Interviewer: A loop phenylalanine stands out at this site on the target, a LexA repressor DNA-binding domain-containing protein from Bacillota. The binder is an antibody Fv.

The target sequence is: MGGIDLKKTLTRKQEESYQCIVRFTEEHGFPPTVRELGALLGVASTSTVFSRIRQLEKSGYIRRVPASPRAIEIL

The starting design is: VH: EVQLVQSGAEVKKPGESLKISCKGSGYNFAKSPLGWVRQMPGKGLEWMGMIYLEIDYTYYSEKFKVQVTISADKSISTAYLQWSSLKASDTAMYYCARQKGRGSLYYMYWGQGTLVTVSS VL: DIVMTQTPLSLSVTPGQPASISCRSSQSLVFVNGKTRLHWYLQKPGQSPQLLIYEASNRASGVPDRFSGSGSGTDFTLKISRVEAEDVGVYYCMQSLKPPYTFGQGTKVEIK

Modelled complex:
Amino acid sequence: MGGIDLKKTLTRKQEESYQCIVRFTEEHGFPPTVRELGALLGVASTSTVFSRIRQLEKSGYIRRVPASPRAIEIL
Amino acid sequence: EVQLVQSGAEVKKPGESLKISCKGSGYNFAKSPLGWVRQMPGKGLEWMGMIYLEIDYTYYSEKFKVQVTISADKSISTAYLQWSSLKASDTAMYYCARQKGRGSLYYMYWGQGTLVTVSS
Amino acid sequence: DIVMTQTPLSLSVTPGQPASISCRSSQSLVFVNGKTRLHWYLQKPGQSPQLLIYEASNRASGVPDRFSGSGSGTDFTLKISRVEAEDVGVYYCMQSLKPPYTFGQGTKVEIK
Repeated sequence: MGGIDLKKTLTRKQEESYQCIVRFTEEHGFPPTVRELGALLGVASTSTVFSRIRQLEKSGYIRRVPASPRAIEIL
Repeated sequence: EVQLVQSGAEVKKPGESLKISCKGSGYNFAKSPLGWVRQMPGKGLEWMGMIYLEIDYTYYSEKFKVQVTISADKSISTAYLQWSSLKASDTAMYYCARQKGRGSLYYMYWGQGTLVTVSS
Repeated sequence: DIVMTQTPLSLSVTPGQPASISCRSSQSLVFVNGKTRLHWYLQKPGQSPQLLIYEASNRASGVPDRFSGSGSGTDFTLKISRVEAEDVGVYYCMQSLKPPYTFGQGTKVEIK
């Protein structure tokens, strides 16, 4: 079950990040790394990319997988 | 047109090393993930892992992560499955397989299999 | 890991009769874009596996239309409307929603 009413509304930047994760996963069958996501978003700062991932998790769109280079799971 | 040709059957003793190969032709080798699948005698299929050269990605199923090494040589369109020290329990048929293309996350093409027999 | 459970594990069929194989996953195999990451393979005796059905319901090229796949979410079915001698072998479902990709245990189909 997933929809805007069941998940927090994302900011524009958060939505962009989510769509990059979804498109990458659709194409390749696994989520992007933090580095790959940063490249897709044009964001050099790893801490900024981590912050966006954390916000997506708090908003109910993804879950983080511990100790994995491909640490994102789409819900 | 697309072909995956595997190296021949192997008979080995426990403790020996082994590297088997899967040569691809008829497609851009680096742009398609190549997976390895084990089938123990009389048993079902087990996914071992994959290699995807375009994005420098190798994934191992947890069961096989310490047991084998998956690698490739892009210049000769060949993937490898390697053991540093074989065990009798490694006796099995090993298949390589590749996806049809991007976003087609199913194995369309399969190699003929390599039978590995490890016995004392 | 996503667990794939097939039933039955063995099936003996009179020629010309239908066959039905069930595959159940431990979690939904539907990706957010609507695609179902469930596929069926046949391994004929002495041969490599071959693709039959991809994304739950699409027949691979060259697969006869007596084979059909259905289901969504966690429950999937492969049907053979009239089993022929060439259909003998072991049928596997596989998920590719997320690594590690996993297979069901296999269903051996034999002719009576």

How should we read the comparisons?

Designer: Structures and binding effects alike are model predictions, so experiments might show something different. Each mutant is compared with the reference, the best design so far. Binder residues carry HC or LC, for heavy or light chain, and numbering is sequential along each chain.

Interviewer: What does LC lysine 98 to methionine do, in CDR-L3?

Designer: It ranks worse. The lysine forms a salt bridge with Glu73, on a target strand. The mutant cannot be placed reliably, but losing the positive charge is a plausible cause.

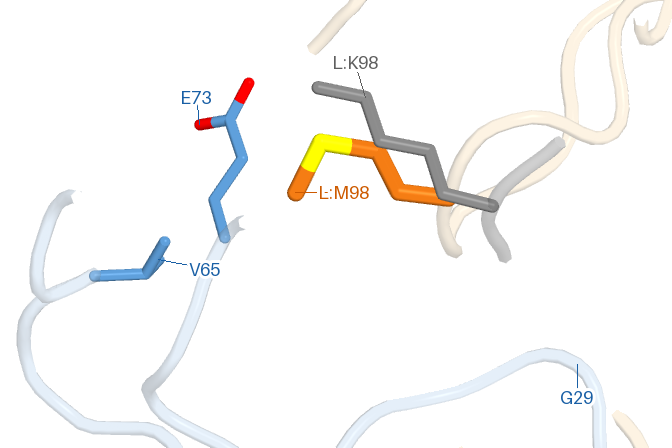
LC lysine 98 to methionine, with the old side chain gray, the new one orange, and target Gly29, Val65 and Glu73 blue. Throughout, dashed lines are the polar contacts of just the one model drawn; a bond that most other predictions lack is treated as absent in the text.

Interviewer: And LC lysine 98 to arginine?

Designer: It is predicted to be tolerated, ranking about the same. Arginine keeps the salt bridge to target Glu73, suggesting that either positive side chain serves. The reference retains lysine.

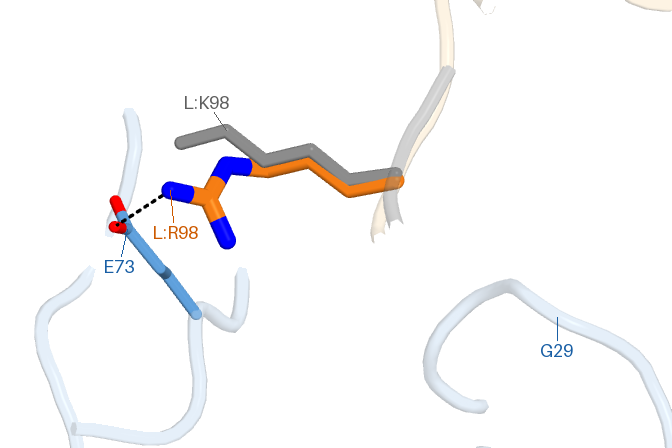
LC lysine 98 to arginine, with target Gly29 and Glu73.

Interviewer: What about LC lysine 98 to tryptophan?

Designer: Predicted affinity falls. The pose is uncertain, but tryptophan, like methionine, has no charge to pair with target Glu73, and bulk apparently cannot substitute.

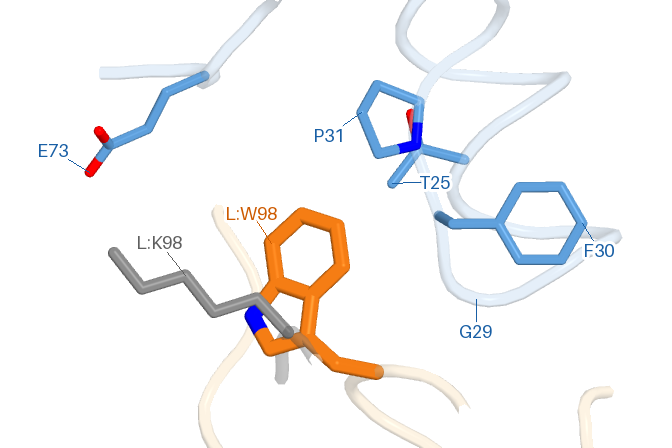
LC lysine 98 to tryptophan, with target Thr25, Phe30 and Glu73.

Interviewer: How does LC valine 32 to alanine fare, together with LC proline 99 to glutamine?

Designer: That mutant is less likely to bind, by the model. In the reference, LC Val32 in CDR-L1 rests against target Val22 and Ile74, while LC Pro99 meets the loop phenylalanine, Phe30. Shrinking one and making the other polar may cost hydrophobic contact, though no dependable structure emerges and neither mutation is isolated.

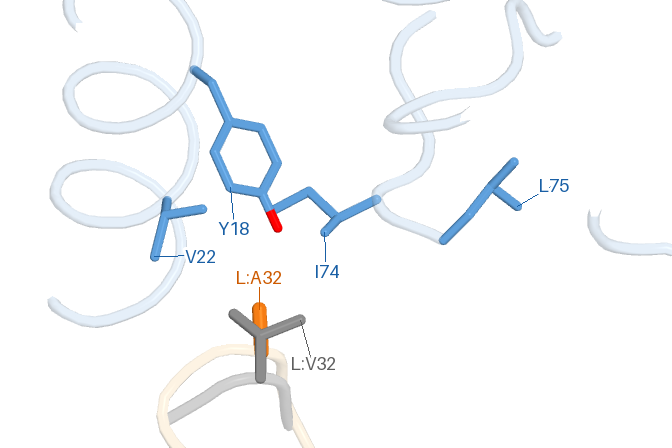
LC valine 32 to alanine, with target Tyr18, Val22 and Ile74.

Interviewer: And HC isoleucine 55 to leucine, in CDR-H2?

Designer: It ranks better and becomes the reference. Isoleucine contacts only target Phe30, whereas leucine also reaches Phe24 and His28 on the helix. Branching farther from the backbone seems to suit this patch. Elsewhere, HC Leu105 gains contact with target His28, and LC Lys35 forms a salt bridge with target Glu26 as LC Asn33 loses its packing there.

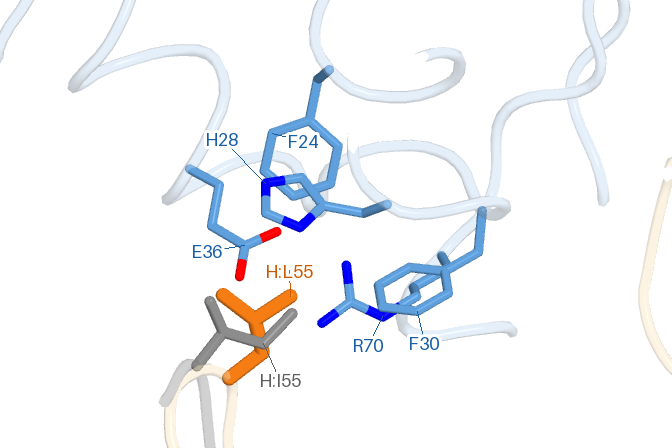
HC isoleucine 55 to leucine, with target Phe24, His28 and Phe30.

Interviewer: What happens with LC arginine 37 to histidine, in CDR-L1?

Designer: It is predicted to weaken binding greatly. In the reference, arginine both hydrogen-bonds to the backbone of target Glu26 and pairs with its charge. Histidine is shorter and mostly neutral, so it probably cannot do the same, though its placement is unresolved.

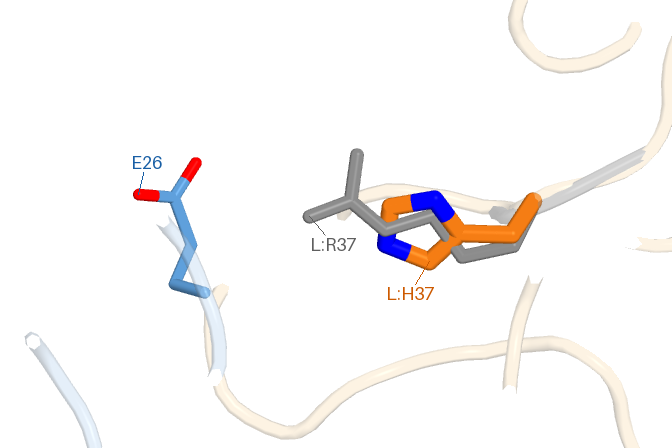
LC arginine 37 to histidine, overlaid on the reference pose beside target Glu26.

Interviewer: And HC leucine 105 to phenylalanine, in CDR-H3?

Designer: It ranks worse. The ring keeps leucine's contacts with target His28 and Gly29 and adds Glu26, against which LC Asn33 packs again. However, LC Phe31 loses target Val22, and Glu26 loses both the LC Lys35 salt bridge and the backbone hydrogen bond from LC Arg37. The larger residue seems to gain contact at its neighbours' expense.

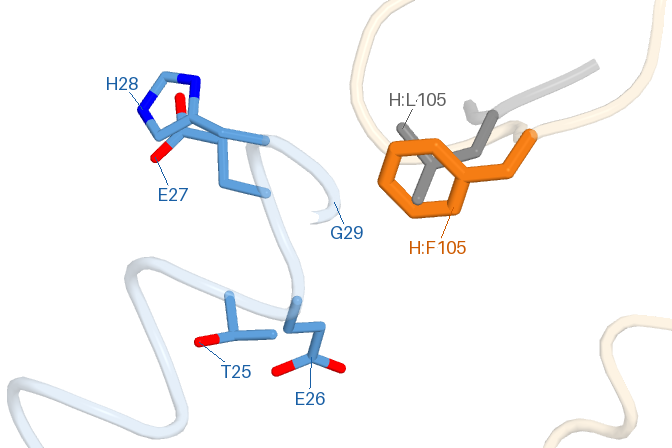
HC leucine 105 to phenylalanine, with target Glu26, His28 and Gly29.

Interviewer: What about HC leucine 105 to serine with LC phenylalanine 31 to serine?

Designer: Predicted affinity falls sharply. HC Leu105 lies against target His28 and Gly29, and LC Phe31, in CDR-L1, covers target Val22, Thr25, Glu26 and Ile74. Small polar serines presumably leave those surfaces uncovered, but there is no trustworthy pose, and their effects cannot be separated.

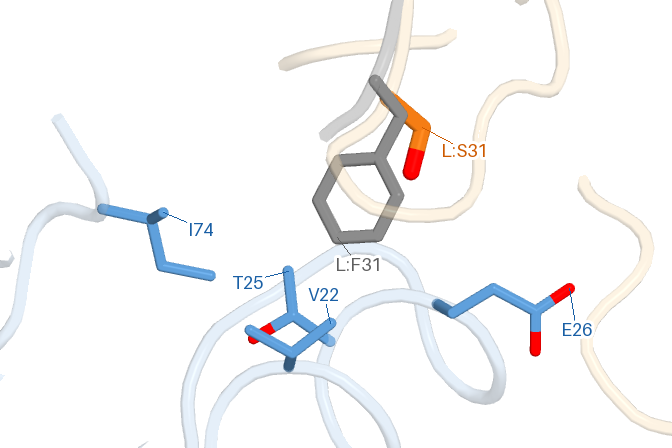
LC phenylalanine 31 to serine, overlaid on the reference pose with target Val22, Thr25, Glu26 and Ile74.

Interviewer: How does LC asparagine 33 to aspartate fare?

Designer: It is predicted to be very damaging. This CDR-L1 asparagine only grazes target Glu26, so lost contact explains little. The mutant's geometry is uncertain, but repulsion between aspartate and that glutamate is a reasonable inference.

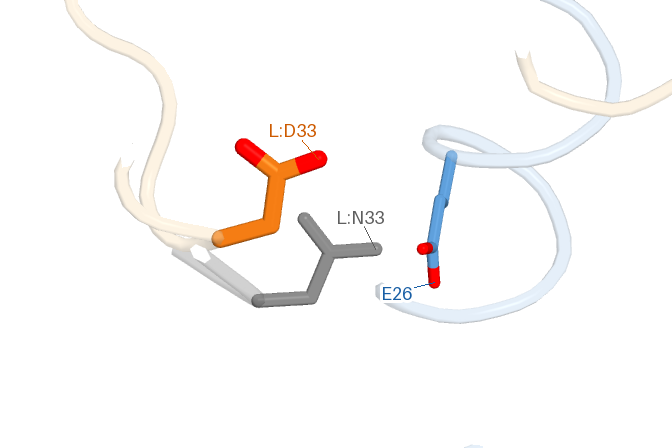
LC asparagine 33 to aspartate, with target Glu26.

Interviewer: And LC phenylalanine 31 to histidine?

Designer: It ranks far worse. Phenylalanine spans from target Val22, Thr25 and Glu26 on the helix to Ile74 on the strand. The model settles on no pose for histidine, whose ring may be too small and polar for that job.

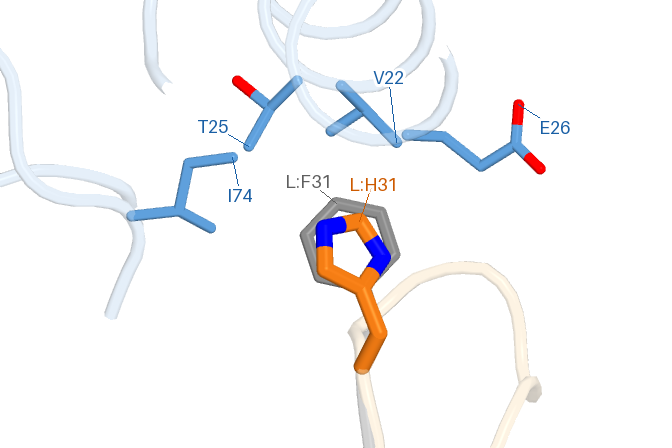
LC phenylalanine 31 to histidine, overlaid on the reference pose with target Val22, Thr25, Glu26 and Ile74.

Interviewer: What follows from HC tyrosine 57 to glutamine plus LC valine 32 to tryptophan?

Designer: The mutant is far less likely to bind, by the model. HC Tyr57, in CDR-H2, leans on target Phe30 and Arg70, while LC Val32 fits against target Val22 and Ile74. Glutamine removes an aromatic face and tryptophan may crowd its site. Either could be responsible, and the predicted arrangement is unreliable.

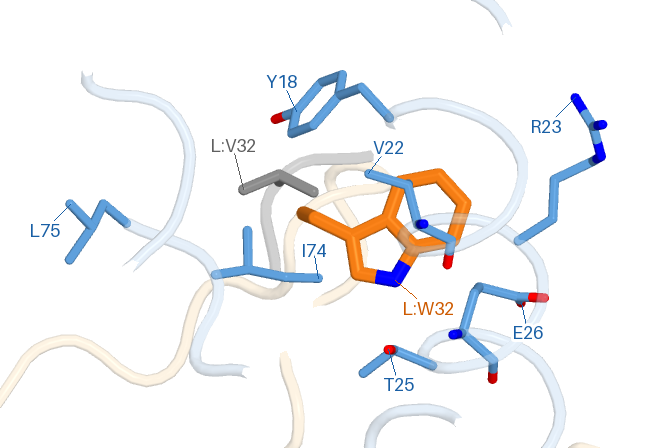
LC valine 32 to tryptophan, overlaid on the reference pose with target Tyr18, Val22 and Ile74.

Interviewer: And LC arginine 37 to glutamate?

Designer: Predicted affinity falls steeply. Glutamate can replace neither arginine's hydrogen bond to the target Glu26 backbone nor its salt bridge. Like charges probably repel here, although no clear pose confirms it.

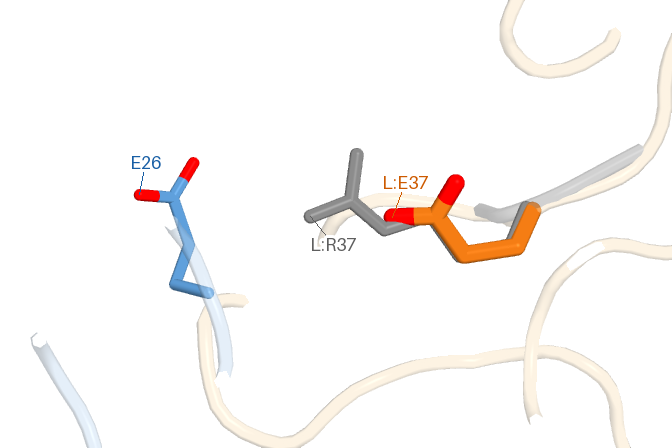
LC arginine 37 to glutamate, overlaid on the reference pose beside target Glu26.

Interviewer: What about HC arginine 102 to proline with LC proline 99 to leucine?

Designer: The pair is predicted to strengthen binding, and both enter the reference. In CDR-H3, proline gives up arginine's salt bridge with target Glu27 but still sits against it. LC Pro99 only brushes target Gly29 in the outgoing reference, whereas leucine reaches Phe30. Meanwhile, HC Leu105 loses target Gly29. Added hydrophobic contact or a stiffer CDR-H3 might outweigh the losses, but neither mutation can be credited alone.

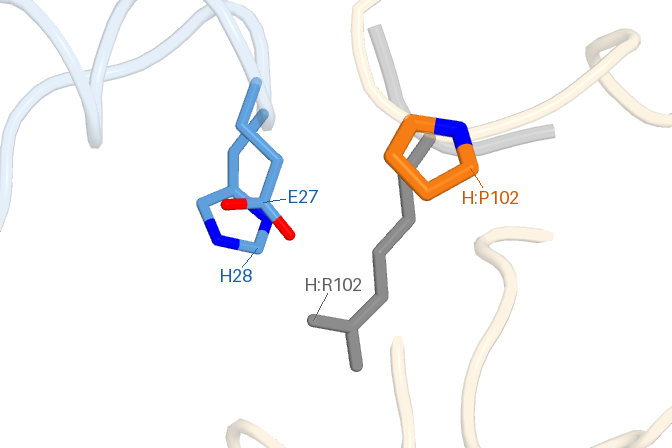
HC arginine 102 to proline, with target Glu27 and His28.

Interviewer: How does LC asparagine 33 to threonine fare?

Designer: It is predicted to be advantageous and is carried forward. Where asparagine hardly meets target Glu26, threonine nestles against it and makes a hydrogen bond. LC Lys35 trades its salt bridge to that glutamate for packing. Taken with aspartate, this suggests that a compact, neutral hydrogen-bond donor suits the position.

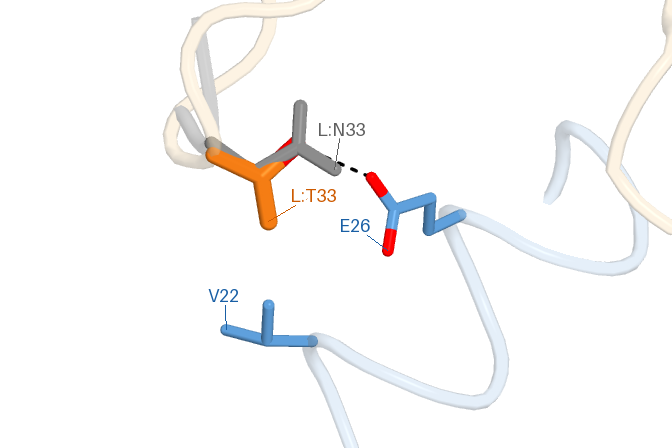
LC asparagine 33 to threonine, with target Val22 and Glu26.

Interviewer: And LC phenylalanine 31 to leucine?

Designer: It ranks far worse. Leucine keeps contact with target Glu26 but loses Val22, Thr25 and Ile74. Considering histidine too, neither hydrophobicity nor a ring alone appears to be enough.

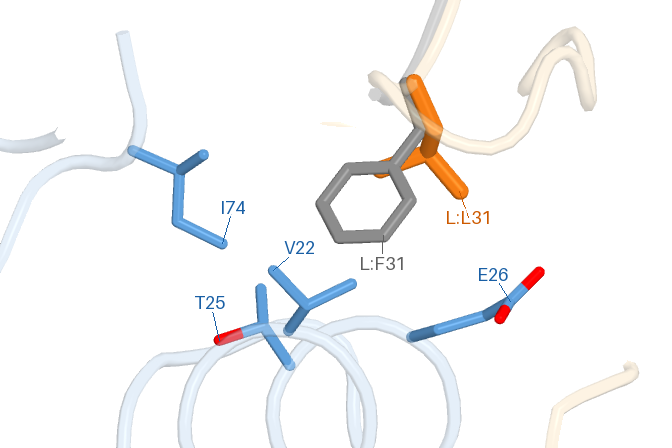
LC phenylalanine 31 to leucine, with target Val22, Thr25, Glu26 and Ile74.

Interviewer: What about HC glycine 103 to arginine with HC leucine 105 to tyrosine?

Designer: Together they are predicted to weaken binding greatly. In the reference, glycine makes a backbone-to-backbone hydrogen bond with target Glu27, and leucine touches His28. The mutant docks differently: arginine forms a salt bridge with target Glu15 and contacts Tyr18 and Tyr61, while tyrosine hydrogen-bonds to target Gln19 and meets Val22. The enlarged CDR-H3 may no longer fit its original site, through either mutation or both.

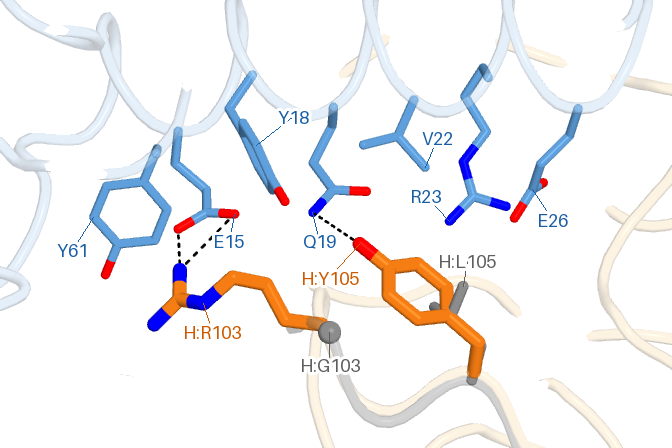
HC glycine 103 to arginine and HC leucine 105 to tyrosine, with the reference overlaid on the mutant's pose near target Glu15, Tyr18, Gln19, Val22 and Tyr61.

Interviewer: Which design ranks best overall?

Designer: The one carrying HC Leu55, HC Pro102, LC Thr33 and LC Leu99. It ranks far better than the start, and its interface is predicted with confidence.

Its sequence is: VH: EVQLVQSGAEVKKPGESLKISCKGSGYNFAKSPLGWVRQMPGKGLEWMGMIYLELDYTYYSEKFKVQVTISADKSISTAYLQWSSLKASDTAMYYCARQKGPGSLYYMYWGQGTLVTVSS VL: DIVMTQTPLSLSVTPGQPASISCRSSQSLVFVTGKTRLHWYLQKPGQSPQLLIYEASNRASGVPDRFSGSGSGTDFTLKISRVEAEDVGVYYCMQSLKLPYTFGQGTKVEIK

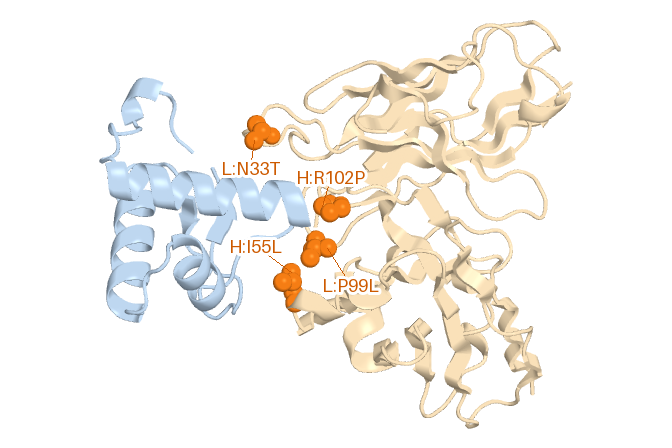
The whole final complex, with the target pale blue, the binder pale orange, and side chains that differ from the start as orange spheres.

Interviewer: So what does this target want from a binder?

Designer: The predictions favor surrounding target Phe30 with nonpolar and aromatic side chains: HC Met50, HC Tyr52, HC Leu55, HC Tyr57 and LC Leu99, with HC Tyr52 also hydrogen-bonding to target His28. Across target Val22 and Ile74, they favor the broad hydrophobic ring of LC Phe31 beside the compact LC Val32.

Among the target's acids, Glu26 suits a neutral donor at LC 33 and arginine at LC 37, and Glu73 suits lysine or arginine at LC 98. Glu27 is held by HC Pro102 and the backbone of HC Gly103, without a salt bridge.

The predictions argue against negative charge near target Glu26, a neutral residue at LC 98, a smaller or more polar side chain at LC 31, and extra bulk in CDR-H3 around HC Leu105.